Biochemist: We have a nanobody designed against a bacterial NIPSNAP domain-containing protein.

The target sequence is: MLVEQRTYDIDPGIPLPEFLDNYESLGLPAQKRILEGFLGYFTTEFGTQNQVRHFWAFRDLEDRRRRRAELAADPDWQACIKVVRPMIIRWDNTIMYPTGFSPIRELPVAPTEPLTAFSYGQTP

The starting nanobody is: QLQLVESGGGLVQAGGSLRLSCTASGSYVGMGWFRQGPGKEREFVAYINGSTGRAYYADSVKGRFTISRDNAKNTLYLQMNSLKSEDTAVYYCAAYSRRSGGKFVWGKGTRVTVSS

Computed backbone of the complex, before any changes:
Amino acid sequence: MLVEQRTYDIDPGIPLPEFLDNYESLGLPAQKRILEGFLGYFTTEFGTQNQVRHFWAFRDLEDRRRRRAELAADPDWQACIKVVRPMIIRWDNTIMYPTGFSPIRELPVAPTEPLTAFSYGQTP
Amino acid sequence: QLQLVESGGGLVQAGGSLRLSCTASGSYVGMGWFRQGPGKEREFVAYINGSTGRAYYADSVKGRFTISRDNAKNTLYLQMNSLKSEDTAVYYCAAYSRRSGGKFVWGKGTRVTVSS
């Protein structure tokens, strides 16, 4: 199993919620269907502003190559690119491998142990 | 449950105009028009962001088509001007819902035929 992190820097003139809504509605359903291994999609609180980072699991590099080629040919994904690609000013990716103590470390994608309940801003 | 009802398709001569309508029965993140010509795959035509109302267009229709909405009626419009024979297609309204990971909900389609 490997994990791909994709990082997009969004044009400062684009409201980040608009980018997220467009991506979610136009592209995310096709990505989930074709890539399958969706781990998460995040914005930054500090550091680079107007940035998103999203994470995808694959069996190996050949599985990634095949699924991303299928995605590139998908008409729904192509519609998404036409809308969101002009909003992206810089992008990159990193291929990573989970450690043995990662709660997400094998396919199908699910936590391998129960997540502790977390209530932000509340006393335990 | 999100449901979509399209109307406004028909036969029109090249250079003519049509207005398509699509009424949604629920809330959406974004909504748009797609089309499928004879023997072709479905392609993107126009899209509107649900919160900002910003419109986006395929290059093949820019300057000729205008997408708009009436929030009070929860209705999406596609004004198609300067129609060409290559615009002949079944036009589908589509809207995105966030329910359980979300997916596009599609209308049944309305046929547009542009004769030369």
């Amino acid at each position: 199993m490997l994990v791909e992190q994709r990082t997009y820097d969004i044009d400062p003139g684009i409201p980040l919620p608009e980018f997220l809504d467009n991506y979610e509605s136009l592209g995310l359903p096709a990505q989930k269907r074709i890539l399958e291994g969706f781990l998460g999609y995040f914005t930054t609180e500090f550091g680079t502003q107007n940035q998103v980072r999203h994470f995808w699991a694959f069996r190996d590099l050949e599985d990634r190559r095949r699924r991303r080629a299928e995605l590139a040919a998908d008409p729904d994904w192509q519609a998404c690119i036409k809308v969101v690609r002009p909003m992206i000013i810089r992008w990159d990716n990193t291929i990573m491998y989970p450690t043995g103590f990662s709660p997400i470390r094998e396919l199908p994608v699910a936590p391998t142990e129960p997540l502790t309940a977390f209530s932000y801003g509340q006393t335990p | 449950q999100l449901q979509l009802v399209e109307s406004g398709g028909g036969l029109v001569q090249a250079g003519g105009s049509l207005r398509l309508s699509c009424t949604a029965s629920g809330s959406y993140v974004g909504m748009g028009w797609f089309r499928q010509g004879p023997g072709k795959e479905r392609e993107f035509v126009a899209y509107i962001n649900g919160s900002t109302g910003r419109a986006y267009y395929a290059d093949s229709v820019k300057g000729r088509f205008t997408i708009s909405r009436d929030n009070a009626k929860n209705t999406l419009y596609l004004q198609m001007n300067s129609l060409k024979s290559e615009d002949t297609a079944v036009y589908y309204c589509a809207a995105y819902s966030r329910r359980s990971g979300g997916k596009f909900v599609w209308g049944k389609g309305t046929r547009v035929t542009v004769s030369s």

Numbering each chain sequentially, without an antibody scheme, how does the binder sit?

Structural biologist: Every structure and outcome here is predicted, and none comes from measurement. The nanobody lies across a helical surface. Its Val29, Tyr47, Asn49, Thr52, Arg54, Tyr56, Tyr96, Arg98 and Phe104 meet the target's stretch from Glu18 to Pro29, which includes the acidic Glu18, Asp21 and Glu24. At a second patch, the binder's Glu41 rests against the target's Pro75, and its Arg42 forms a salt bridge with the target's Asp76. The target's hydrophobic Ala79, Val83 and Met87 are covered by the binder's Phe44 and Tyr56.

Biochemist: Is the Asn49→Arg mutant predicted to improve on the starting design, our first reference?

Structural biologist: No, it is a large step backward. Asn49 hydrogen-bonds to the target's Asn22, whereas the mutant cannot be placed reliably on the target. Arginine might seem suited to an acidic neighbourhood, but it may be too long for this spot. Asn49 stays.

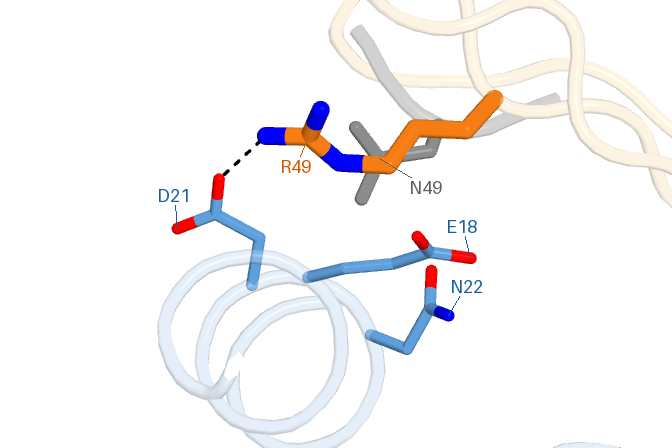
Asn49→Arg, with the old side chain in gray, the new one in orange, and the target's Glu18, Asp21 and Asn22 in blue. Each close-up shows one of several predicted models, with close polar atoms joined by dashes; the description keeps to bonds found in a majority of the models.

Biochemist: Is predicted binding diminished in the Asn49→Leu mutant?

Structural biologist: No, it is enhanced, and this becomes the reference. Leucine trades the hydrogen bond for packing against the target's Glu18, Asp21 and Asn22. The binder's Val29 also gains contact with the target's Ser25, while binder residues Tyr47 and Thr52 let go of the target's Asn22 and Glu18, respectively. Even polar side chains have carbon atoms to pack against, and a snug fit there plausibly outweighs the losses.

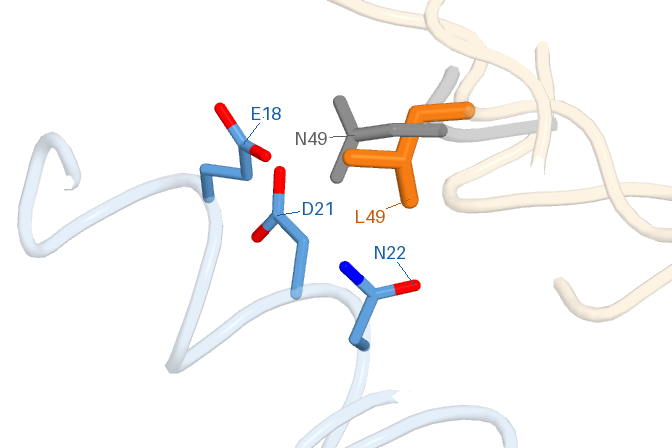
Asn49→Leu beside the target's Glu18, Asp21 and Asn22.

Biochemist: In the model, does Ser51→Lys tighten or loosen the complex?

Structural biologist: It loosens the modelled complex greatly, so serine stays. In the reference, Ser51 hydrogen-bonds to the target's Asp21. Lysine could in principle pair with that carboxylate, yet it finds no lasting partner. The contacts alone don't explain so large a drop.

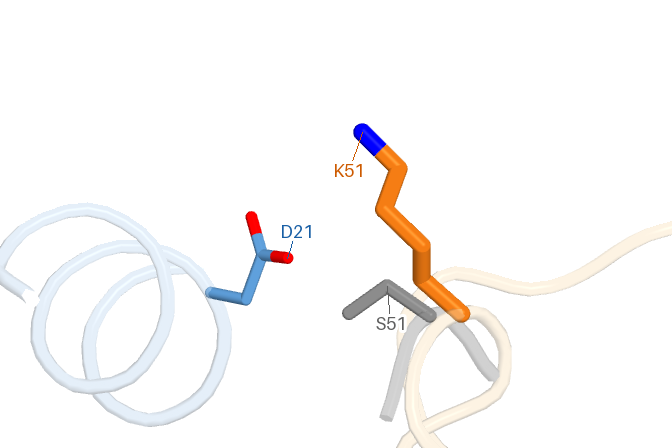
Ser51→Lys with the target's Asp21.

Biochemist: What happens to binding when the nanobody carries Arg98→Gly?

Structural biologist: It is predicted to deteriorate sharply. Arg98 forms salt bridges with the target's Asp21 and Glu24 and lies against the latter. With glycine, no dependable binding arrangement emerges. Losing the charge pairing is a likely cause, and glycine may also make the loop more flexible. The reference holds.

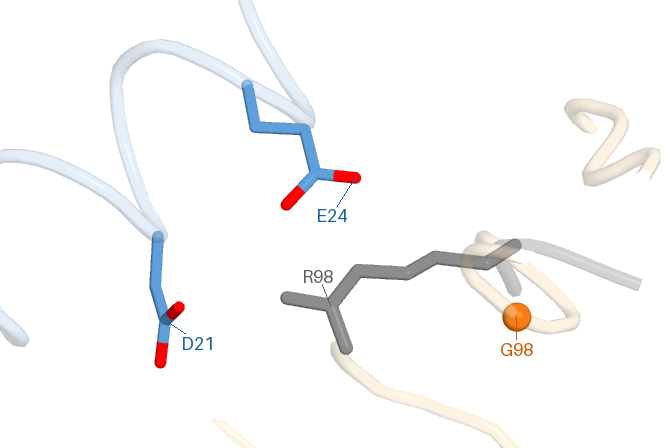
Arg98→Gly, overlaid on the earlier design's pose, with the target's Asp21 and Glu24.

Biochemist: Any binding benefit from Tyr56→Ile?

Structural biologist: None, it is a serious predicted liability. Tyr56 spans both target patches, hydrogen-bonding to Glu18 and Asn22 while resting against Asn22, Val83 and Met87. The mutant's position on the target is uncertain. Isoleucine is shorter and has no hydroxyl, so it probably cannot make that bridge. Tyrosine stays.

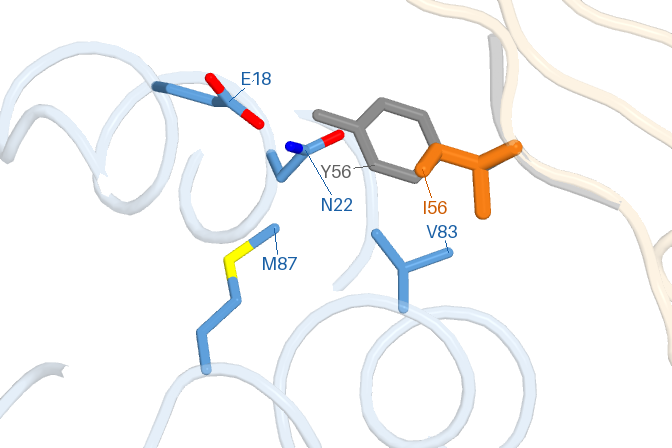
Tyr56→Ile, overlaid on the earlier design's pose, with the target's Glu18, Asn22, Val83 and Met87.

Biochemist: Is Leu49→Phe predicted to be an improvement on the reference?

Structural biologist: No, it is a big step backward, and leucine remains. Leu49 fits against the target's Glu18, Asp21 and Asn22, but phenylalanine yields no convincing complex. Both are hydrophobic, so I suspect the size and rigid shape of the ring.

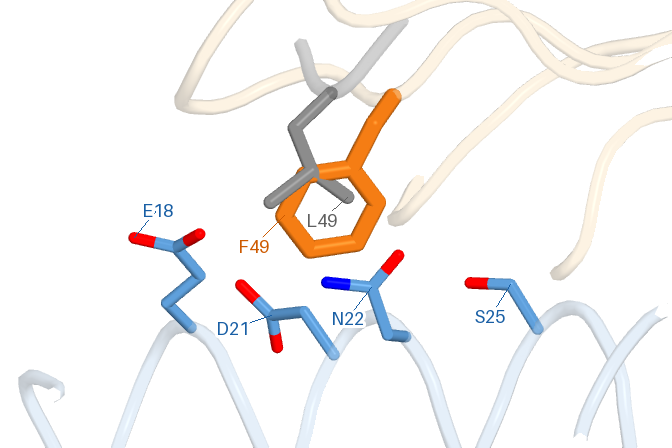
Leu49→Phe with the target's Glu18, Asp21, Asn22 and Ser25.

Biochemist: Is binding diminished in the Tyr96→Gln mutant?

Structural biologist: Yes, predicted binding is greatly diminished. Tyr96 hydrogen-bonds to the target's Glu24 and lies over that residue and the neighbouring Ser25. With glutamine, the nanobody has no trustworthy placement. Glutamine can form hydrogen bonds too, which suggests that the ring's reach or broad surface matters. The mutation is dropped.

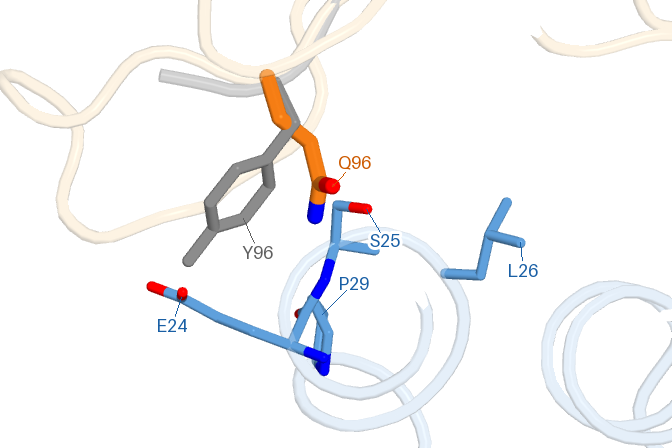
Tyr96→Gln, overlaid on the earlier design's pose, with the target's Glu24, Ser25, Leu26 and Pro29.

Biochemist: Does Lys103→Tyr tighten or loosen the modelled complex?

Structural biologist: It loosens it in the prediction, so lysine stays. Lys103 only grazes the target's Pro29, and tyrosine merely brushes the target's Pro29 and Lys32. Meanwhile, the binder's Phe44 loses its packing against the target's Val83. The ring appears to add little locally, at some cost elsewhere.

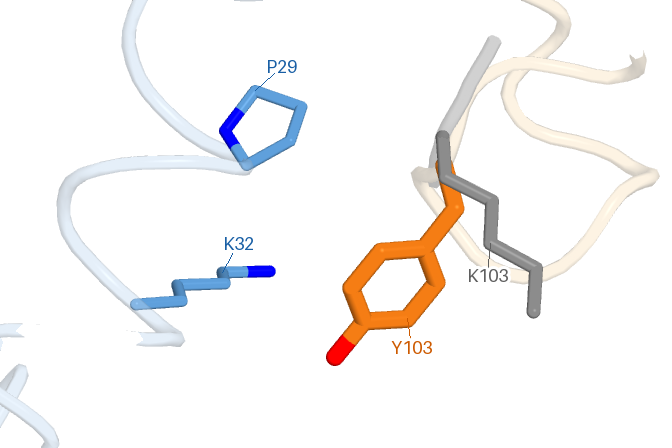
Lys103→Tyr with the target's Pro29 and Lys32.

Biochemist: What happens to binding with Ser51→Gly?

Structural biologist: It is expected to stay about level, and the reference is unchanged. Glycine gives up the hydrogen bond to the target's Asp21 and makes no persistent contact in its place. The binder's Phe104 also comes off the target's Ser25. I infer that serine's hydrogen bond contributes little, so its loss is unlikely to be what hurts the lysine mutant.

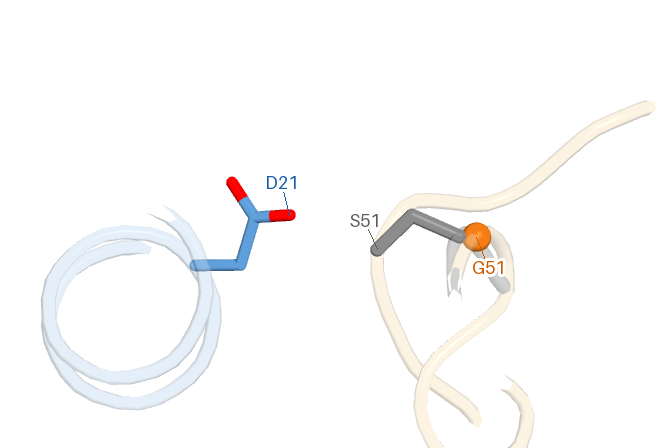
Ser51→Gly with the target's Asp21.

Biochemist: Does Tyr47→Ala bring any binding benefit?

Structural biologist: None, it is predicted to be a major liability. Tyr47 hydrogen-bonds to the target's Ser25 and leans on the adjacent Leu26. Alanine is probably too short for either job, and the prediction no longer settles on a clear complex. The reference keeps its tyrosine.

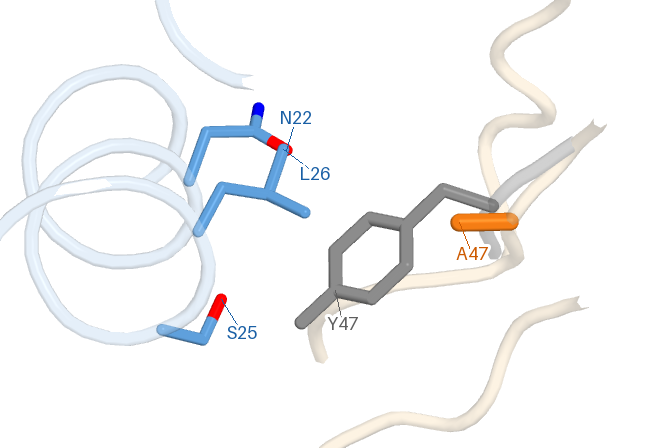
Tyr47→Ala, overlaid on the earlier design's pose, with the target's Asn22, Ser25 and Leu26.

Biochemist: Do the predictions make Ser51→Arg an improvement on the reference?

Structural biologist: Yes, an improvement, and it joins Leu49 in the new reference. Serine's hydrogen bond to the target's Asp21 gives way to a salt bridge, and arginine also packs against the target's Pro17. Charge alone cannot be the explanation, given how lysine fares. Arginine's longer reach and flat guanidinium group may let it make both contacts at once.

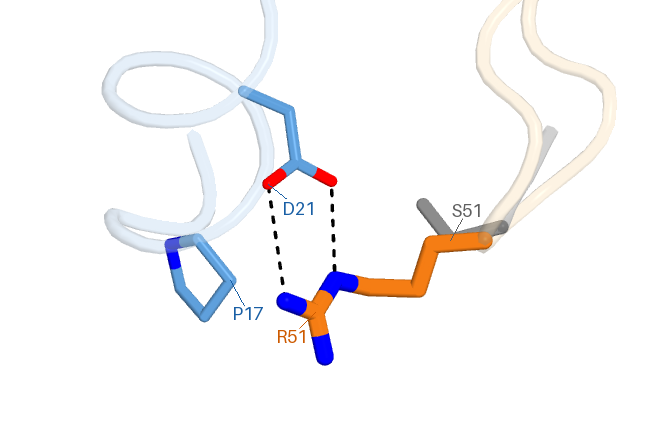
Ser51→Arg with the target's Pro17 and Asp21.

Biochemist: With Arg51 now in the binder, is binding diminished by Leu49→Phe?

Structural biologist: Yes, the predicted loss is again large. Leucine's packing against the target's Glu18, Asp21 and Asn22 is replaced by a complex too uncertain to interpret. The nearby salt bridge apparently cannot make up for an ill-fitting ring, so Leu49 stays.

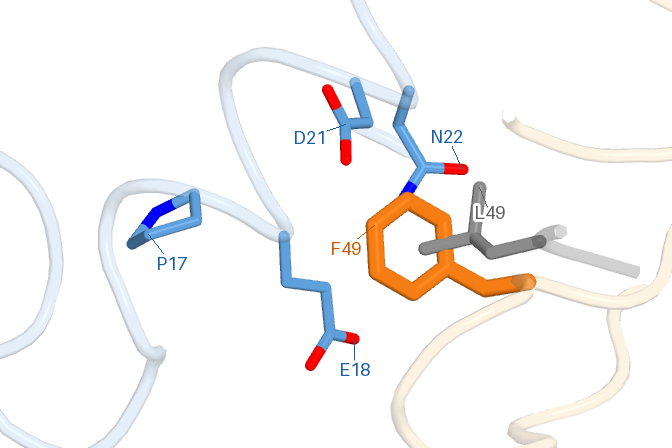
Leu49→Phe with the target's Pro17, Glu18, Asp21 and Asn22.

Biochemist: In the model, does Tyr56→Phe tighten or loosen the complex?

Structural biologist: It loosens the modelled complex considerably and is not kept. Tyr56 hydrogen-bonds to the target's Asn22 and packs against target residues Asn22, Val83 and Met87. Phenylalanine instead sits on the target's Pro86 and Met87, and the nanobody shifts. Its Phe44 moves from the target's Ala79 and Val83 to Lys82, its Tyr47 hydrogen-bonds to the backbone of the target's Val83 instead of to Ser25, and its Val29 picks up the target's Asn22. Only a hydroxyl has been removed, so that group probably helps hold the interface in register.

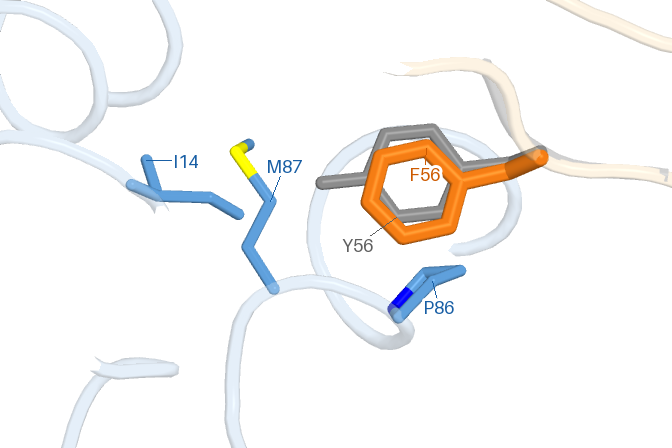
Tyr56→Phe, with the old binder overlaid on the new pose, beside the target's Ile14, Pro86 and Met87.

Biochemist: What happens to binding when the nanobody carries Phe104→Gln?

Structural biologist: It is predicted to improve, and this mutant becomes the reference. Phe104 lies against the target's Ser25 and Leu26, whereas glutamine hydrogen-bonds to the backbone of that serine. A well-placed polar contact seems to be worth more here than the ring's packing.

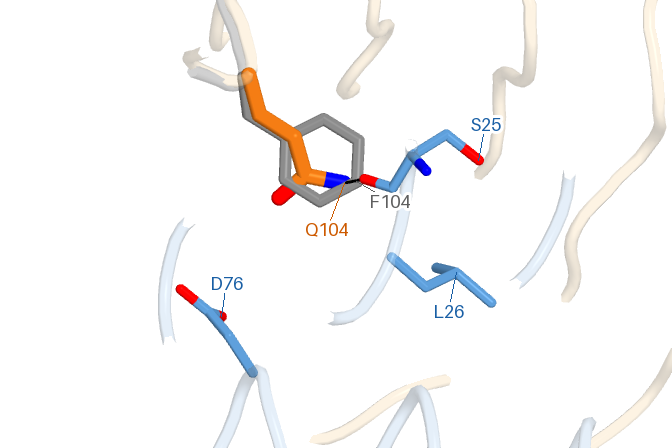
Phe104→Gln with the target's Ser25, Leu26 and Asp76.

Biochemist: Any binding benefit from Arg51→Gly?

Structural biologist: None, it is a predicted liability, so arginine stays. The salt bridge to the target's Asp21 and the packing against its Pro17 both disappear, though the binder's Arg54 gains contact with the target's Glu18. Glycine roughly matches serine but falls short of arginine, which supports the idea that arginine's contacts add something.

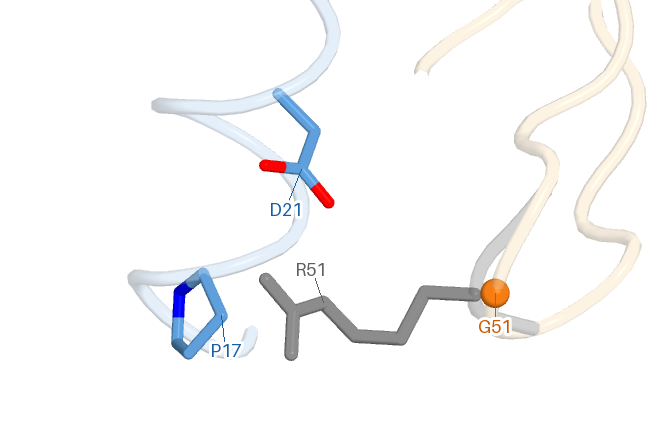
Arg51→Gly with the target's Pro17 and Asp21.

Biochemist: Is the Tyr47→His mutant predicted to improve on the reference?

Structural biologist: No, they are roughly equal, and tyrosine is retained. Histidine preserves both the hydrogen bond to the target's Ser25 and the packing against its Leu26, while the binder's Phe34 gains contact with the target's Ala79. Unlike alanine, a smaller polar ring seems able to do the same work.

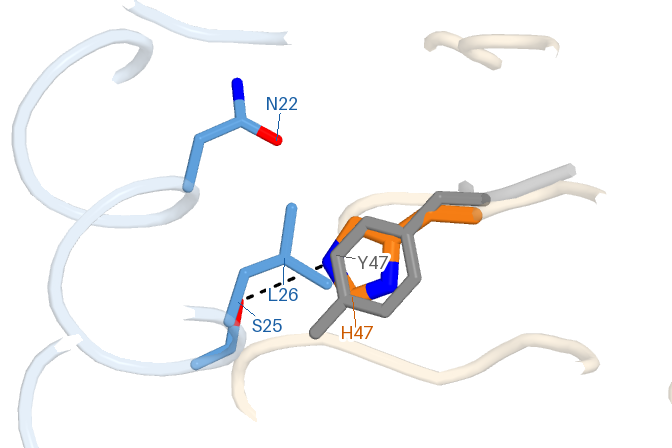
Tyr47→His with the target's Asn22, Ser25 and Leu26.

Biochemist: Which design comes out best overall?

Structural biologist: The one carrying Asn49→Leu, Ser51→Arg and Phe104→Gln. It is predicted to bind far better than the starting nanobody, and its interface is modelled with confidence.

Its sequence is: QLQLVESGGGLVQAGGSLRLSCTASGSYVGMGWFRQGPGKEREFVAYILGRTGRAYYADSVKGRFTISRDNAKNTLYLQMNSLKSEDTAVYYCAAYSRRSGGKQVWGKGTRVTVSS

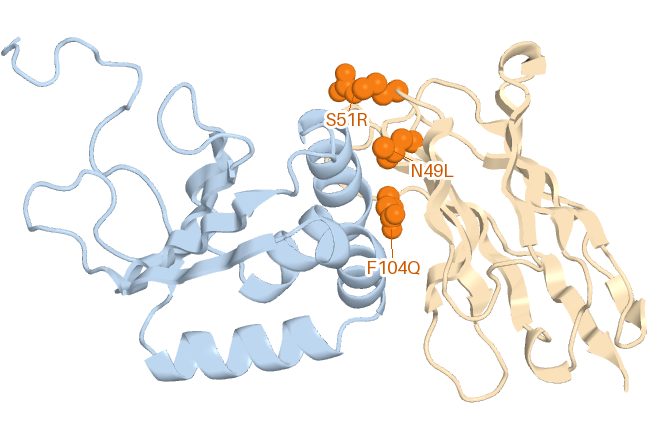
The whole final complex, with the target in pale blue, the binder in pale orange, and the side chains that differ from the start as orange spheres.

Biochemist: So what does this target want from a binder?

Structural biologist: The predictions favor arginines at binder positions 51 and 98, which in the final design pair with the target's Asp21 and Glu24, respectively. They also favor polar aromatic rings on the binder: Tyr56, with its hydroxyl, bridging the two patches, Tyr96 over the target's Glu24 and Ser25, and tyrosine or histidine at 47 against the target's Ser25 and Leu26. Of the residues tried, leucine suits binder position 49 best, and glutamine at 104 offers a hydrogen bond to the target's backbone. The binder's Arg42 and Phe44 contact the second patch, though no mutant tests them directly.

In the binder, the predictions argue against arginine or phenylalanine at 49, lysine at 51, isoleucine or phenylalanine at 56, and tyrosine at 103. They also disfavor losing the ring at 47 or 96, or the side chain at 98. On this surface, charge and hydrophobicity seem to help only when the side chain's shape also fits.